# Side-chain changes in a minibinder against a CopG domain protein

The surface covered by this binder consists of two helical stretches and the loop between them, where aromatic and aliphatic side chains lie among charged ones. It belongs to a ribbon-helix-helix CopG domain-containing protein from Sphingopyxis.

Target sequence: MPRMTKQTVVSTRIDADTAALMDNLATAQGRSRAWLVAQAVREYAEREAEMLAFVEEGERSAREHPLISADEMHQWIATKRTEIQAKRNKDAT

Starting minibinder, 72 residues: SAVAQTRGFSNELVDIVKQRRIDNAEILAALKTLDEMTSYSERQTDSPDIRRGMVGALYKDLRKLIRLFDAL

Modelled complex:
Amino acid sequence: MPRMTKQTVVSTRIDADTAALMDNLATAQGRSRAWLVAQAVREYAEREAEMLAFVEEGERSAREHPLISADEMHQWIATKRTEIQAKRNKDAT
Amino acid sequence: SAVAQTRGFSNELVDIVKQRRIDNAEILAALKTLDEMTSYSERQTDSPDIRRGMVGALYKDLRKLIRLFDAL
Repeated sequence: MPRMTKQTVVSTRIDADTAALMDNLATAQGRSRAWLVAQAVREYAEREAEMLAFVEEGERSAREHPLISADEMHQWIATKRTEIQAKRNKDAT
Repeated sequence: SAVAQTRGFSNELVDIVKQRRIDNAEILAALKTLDEMTSYSERQTDSPDIRRGMVGALYKDLRKLIRLFDAL
């Protein structure tokens, strides 16, 4: 069976102000409204899928590694600032 | 909250990068990723499972930054 490489129809209602914005954008970009809407949906879906995958990996990582406490993180940052300041003082001598 | 704390940590790490003029590509890329994920997390809907995963992802990025900074 040949793969459908075209599109499927999705129907929804959007408010008039949003529709007018899409019309203005389509005109400014030299594109059809249909093309612009499809592009917007694709970009949204791809970005959200990427973020969901990132979240799933984070959940897996959190099960394997304890979260860093705020105190531990603040102590590490303070240590790095001290190391950097000491190097700057030495270089300025 | 963990997301707000992560924003604070990200800002402090950016300050350190600026003060020392760090141009390490891996550190700069990891900071950009942390900023993007923190911003995404700040905008997200209230799903407890998704929010927990976001905190895990933010802390994974923080652990990576800690390793990169310690290797300097």

All structures and binding effects described here were computed rather than measured. Each design was compared with its parent, the best design up to that point.

## I16T and D61L

Binder I16, in helix 1, lay against target R81 and I84, while D61, in helix 3, touched target F54. Under I16T and D61L, predicted binding was worse. No reliable pose emerged. The smaller, polar threonine may have weakened nonpolar contact, but neither change was tested alone.

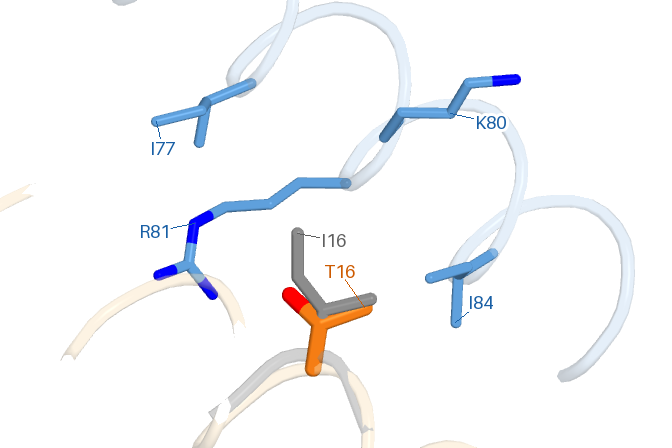
I16T overlaid on the parent's pose, with the old side chain gray, the new one orange, and target I77, K80, R81 and I84 blue. Only one of the repeated predictions is pictured each time, with dashes for its possible hydrogen bonds; the description keeps to bonds found in a majority of the models.

## D61K

Lysine replaced the binder aspartate beside target F54. The variant was predicted to bind about as strongly as the parent. K61 made no consistent target contact, while binder K60 gained a salt bridge to target E57. The aspartate probably contributed little.

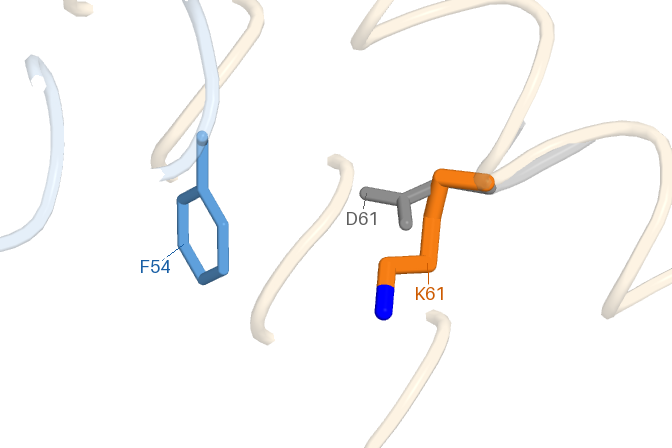
D61K beside target F54.

## R20D

Binder R20, in helix 1, touched target I84 and sat near the like-charged K87. R20D had a roughly neutral influence on modelled binding. Aspartate kept the I84 contact and formed a salt bridge with target R88, suggesting that charge was not limiting here.

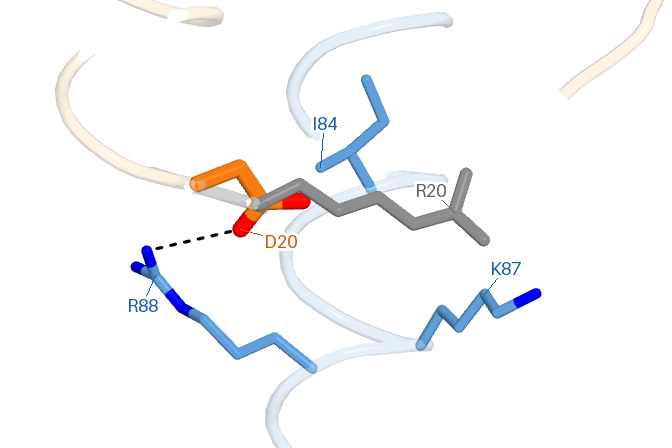
R20D with target I84, K87 and R88.

## F9L and I16A

In binder helix 1, F9 nestled among target A70, M73, H74 and I77, and I16 met target R81 and I84. Under F9L and I16A, predicted binding was far worse. The binder could not be placed reliably. Shrinking both side chains plausibly removed much of this helix's hydrophobic contact.

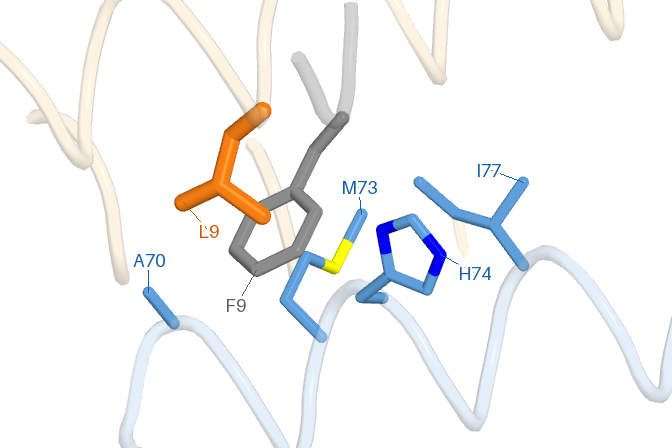
F9L among target A70, M73, H74 and I77.

## M54I and Y59L

In binder helix 3, M54 grazed target V55, and Y59 rested on target loop residues L67 and I68. The double variant was predicted to bind less strongly than the parent. Without a dependable pose, contacts could not explain the loss or assign it to either change.

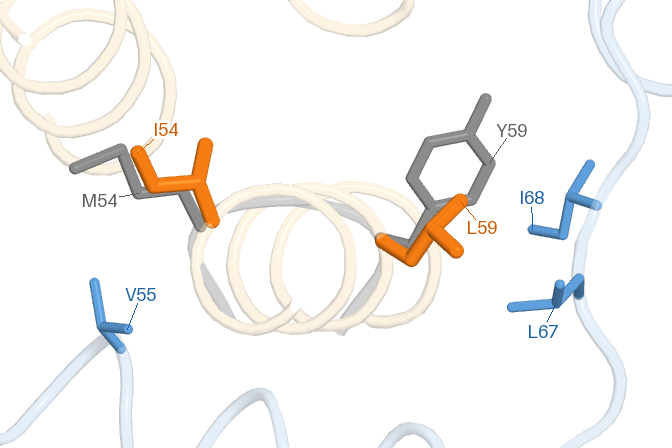
Y59L and M54I with target V55, L67 and I68.

## R20D and G56N

Binder R20 touched target I84, and G56, in helix 3, only brushed target G58 and A62. Together, R20D and G56N had little influence on computed binding. D20 retained the I84 contact, and N56 settled against G58 and A62. There was apparently room for a side chain at binder position 56, but little reward.

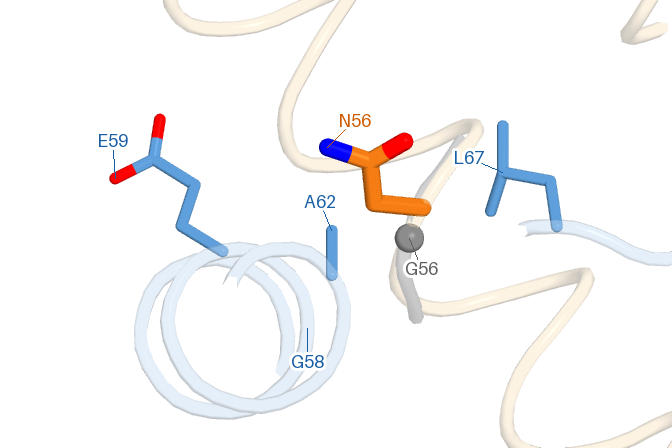
G56N near target G58, E59, A62 and L67.

## R63Q

Binder R63, in helix 3, hydrogen-bonded to target S61 and lay against H65 and I68 in the target loop. Under R63Q, predicted binding was worse. No trustworthy pose resulted. Glutamine, shorter and uncharged, may have been unable to span the same partners.

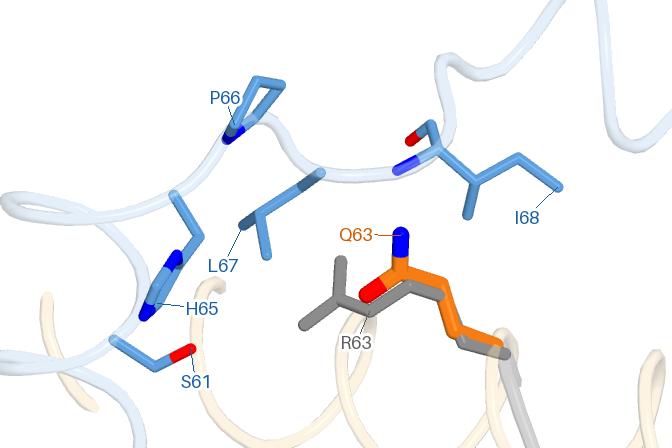
R63Q with target S61, H65, P66, L67 and I68.

## F9L

This design changed only binder F9, which contacted target A70, M73, H74 and I77. The variant was predicted to bind less strongly than the parent. Its placement was uncertain, but leucine may fit this patch less well than a flat ring. The larger loss in the earlier pair suggested that I16A had done additional harm.

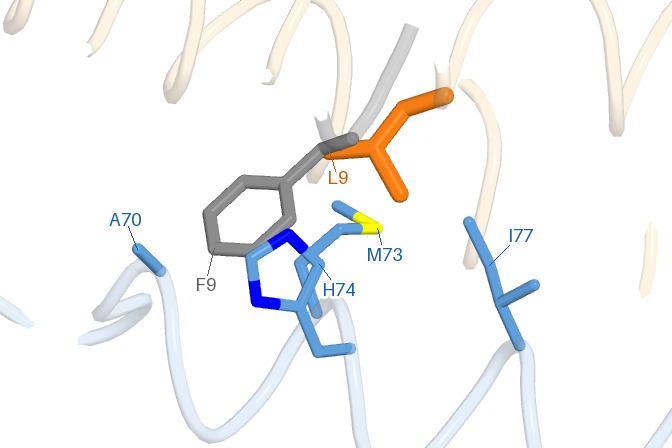
F9L facing target A70, M73, H74 and I77.

## A57R and L65A

In binder helix 3, A57 touched target F54, whereas L65 had no regular target partner. A57R with L65A disfavored predicted binding, so the starting design remained the parent. The pose was unresolved. Arginine may have fitted poorly, or losing leucine may have loosened the binder's fold.

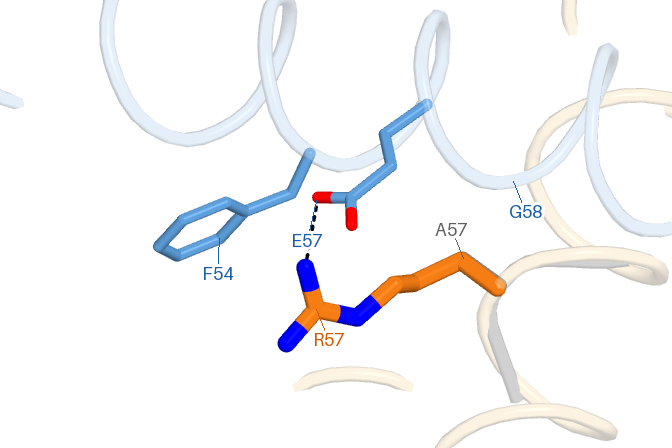
A57R near target F54, E57 and G58.

## R20F

Phenylalanine replaced binder R20, which touched target I84 close to K87. Under R20F, predicted binding was better, and this design became the parent. F20 lay against target I84, Q85 and R88, with a backbone hydrogen bond to R88. Nearby, binder Q19 gained a hydrogen bond to target R81, though binder I16 lost target I84. Since aspartate had been neutral, the ring's broader contact probably mattered more than removing charge repulsion.

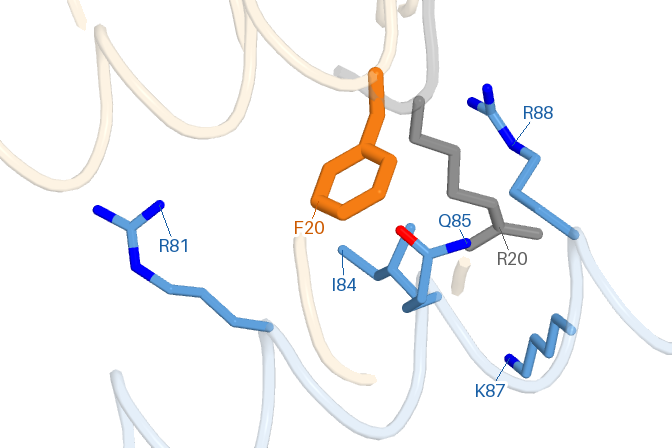
R20F with target R81, I84, Q85, K87 and R88.

## A57H

Binder A57 offered target F54 only a methyl side chain. The A57H variant was predicted to bind more strongly than the parent and was carried forward. Histidine contacted target F54, E57 and G58 and hydrogen-bonded to the backbone of F54 and G58, while neighboring contacts rearranged. A compact polar ring may suit the backbone exposed around this glycine better than a long arginine.

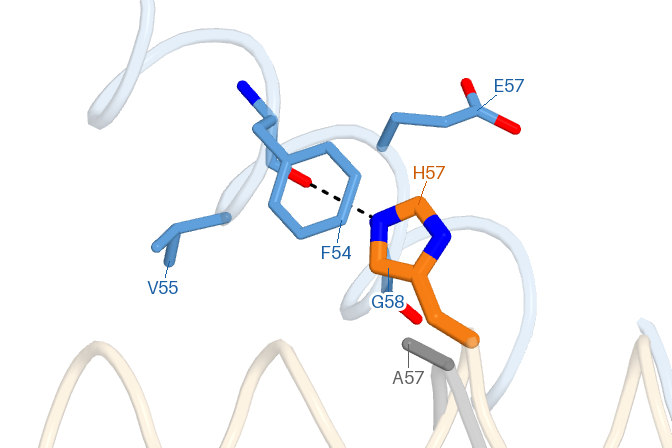
A57H beside target F54, V55, E57 and G58.

## M37H and Y59Q

Binder M37, in helix 2, touched target F54, and Y59 met target L67 and I68. M37H with Y59Q strongly favored predicted binding, and both were kept. The new residues retained those partners, and Q59 added a hydrogen bond to the I68 backbone. Binder Y40 gained contacts with target E50 and F54 and a bond to the M51 backbone, although binder H57 lost its bond to target G58. Glutamine can satisfy a loop's backbone groups as leucine cannot, which may have helped, but the gain belonged to the pair.

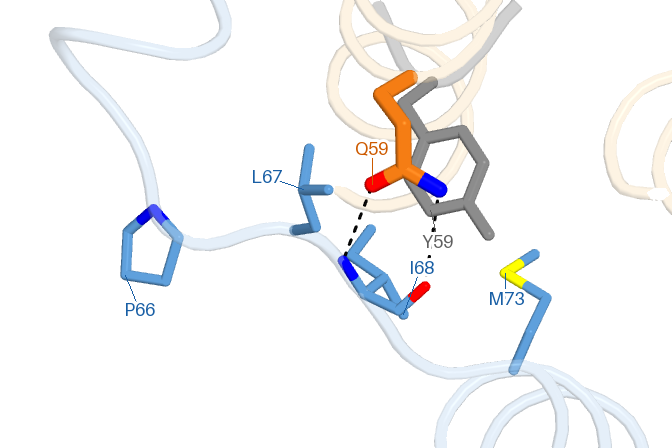
Y59Q with target P66, L67, I68 and M73.

## T45K and I66R

Binder T45, in a loop, had no persistent target contact, while I66, in helix 3, lay against target M73 and W76. Under T45K and I66R, predicted binding was worse. K45 stayed unengaged. R66 kept both partners, reached target I68 and formed a salt bridge with target E72, but binder Y40 lost its backbone bond to target M51. Placing charge in a nonpolar patch may have cost more than the bridge returned.

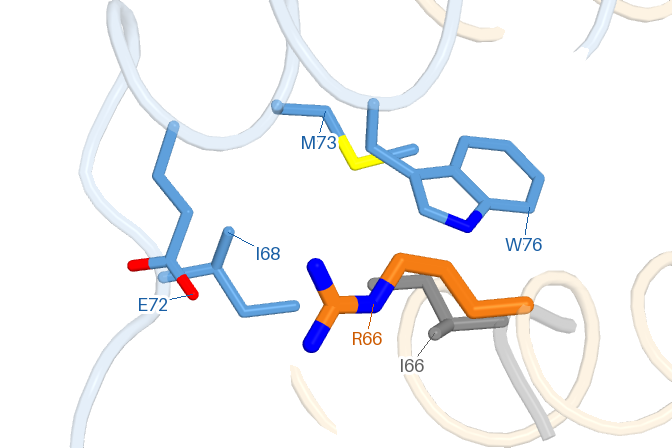
I66R among target I68, E72, M73 and W76.

## E12S

Binder E12, in helix 1, touched target I77 and formed a salt bridge with target R81. The E12S variant was expected to bind about as strongly as the parent, which was retained. Serine kept only the I77 contact, so the bridge appeared dispensable.

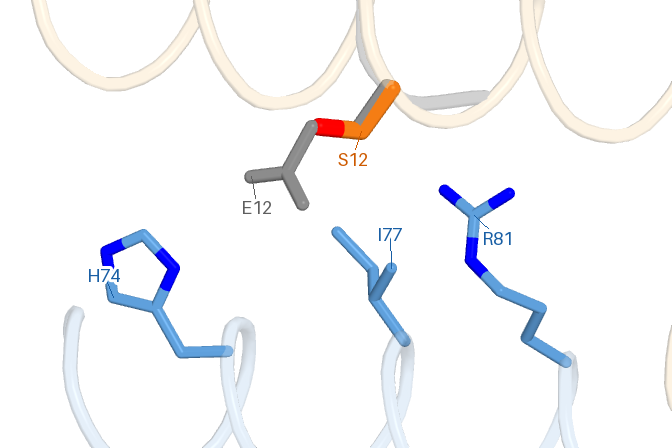
E12S near target H74, I77 and R81.

## F9H and G56K

Binder F9 contacted target A70, M73, H74 and I77, while G56 skimmed target G58, S61 and A62. F9H with G56K had a roughly neutral influence on modelled binding and was not kept. H9 retained all those partners but A70. K56 met target G58, E59 and A62, forming a salt bridge with E59. Histidine's ring may have stood in for phenylalanine, or lysine may have offset a loss.

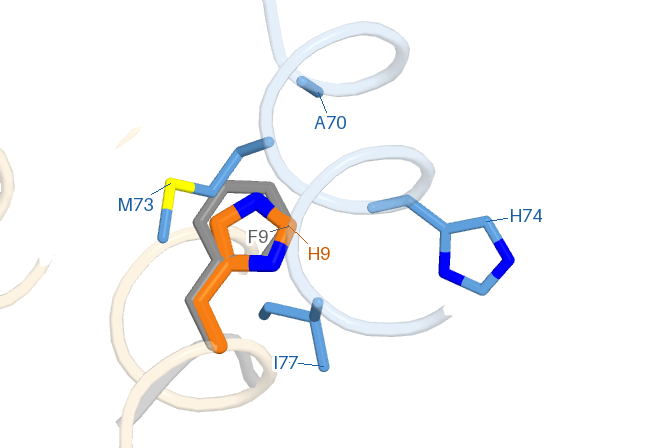
F9H with target A70, M73, H74 and I77.

## Q44N and H57E

Binder loop residue Q44 touched target M51, and H57 contacted target F54, E57 and G58, bonding to the F54 backbone. Under Q44N and H57E, predicted binding was far worse. N44 disengaged, the new glutamate kept only contact with F54, without the bond, and binder Y40 lost its recently gained contacts. Repulsion from target E57 may have contributed, though the changes were not separated.

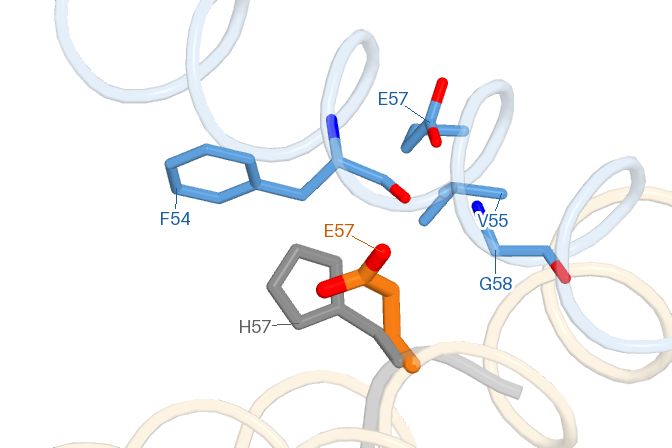
H57E beside target F54, V55, E57 and G58.

## R20F, M37H, A57H and Y59Q together

The best design carried these four changes and was predicted to bind far better than the start, with a confidently modelled interface.

Final sequence: SAVAQTRGFSNELVDIVKQFRIDNAEILAALKTLDEHTSYSERQTDSPDIRRGMVGHLQKDLRKLIRLFDAL

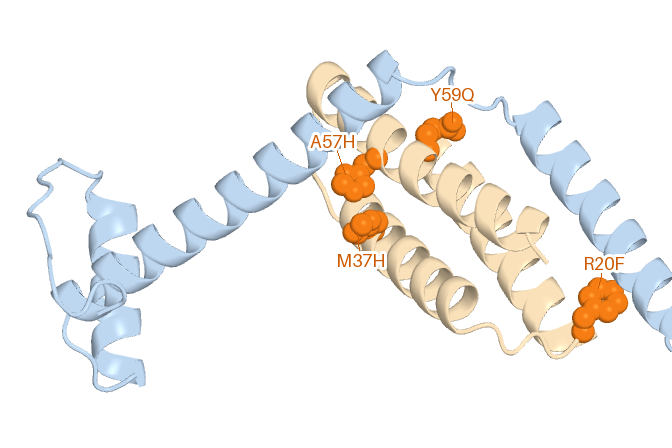
The final complex, with the target pale blue, the binder pale orange, and side chains that differ from the start as orange spheres.

## What this target wants

Along binder helix 1, the predictions favored a ring at position 9 against target M73, H74 and I77, a sizeable hydrophobic residue at 16, and phenylalanine at 20 against target I84, Q85 and R88. Along helix 3, they favored histidine at 57 for the backbone at target F54 and arginine at 63 for target S61 and H65. Paired changes supported histidine at 37 together with glutamine at 59, and a nonpolar residue at 66 facing target M73 and W76.

Binder positions 12, 56 and 61 tolerated some substitutions, and a new salt bridge did not by itself promise better predicted binding. The predictions argued against leucine at 9 and shorter side chains at 16 or 63 and, less certainly, against charged residues at 57 or 66.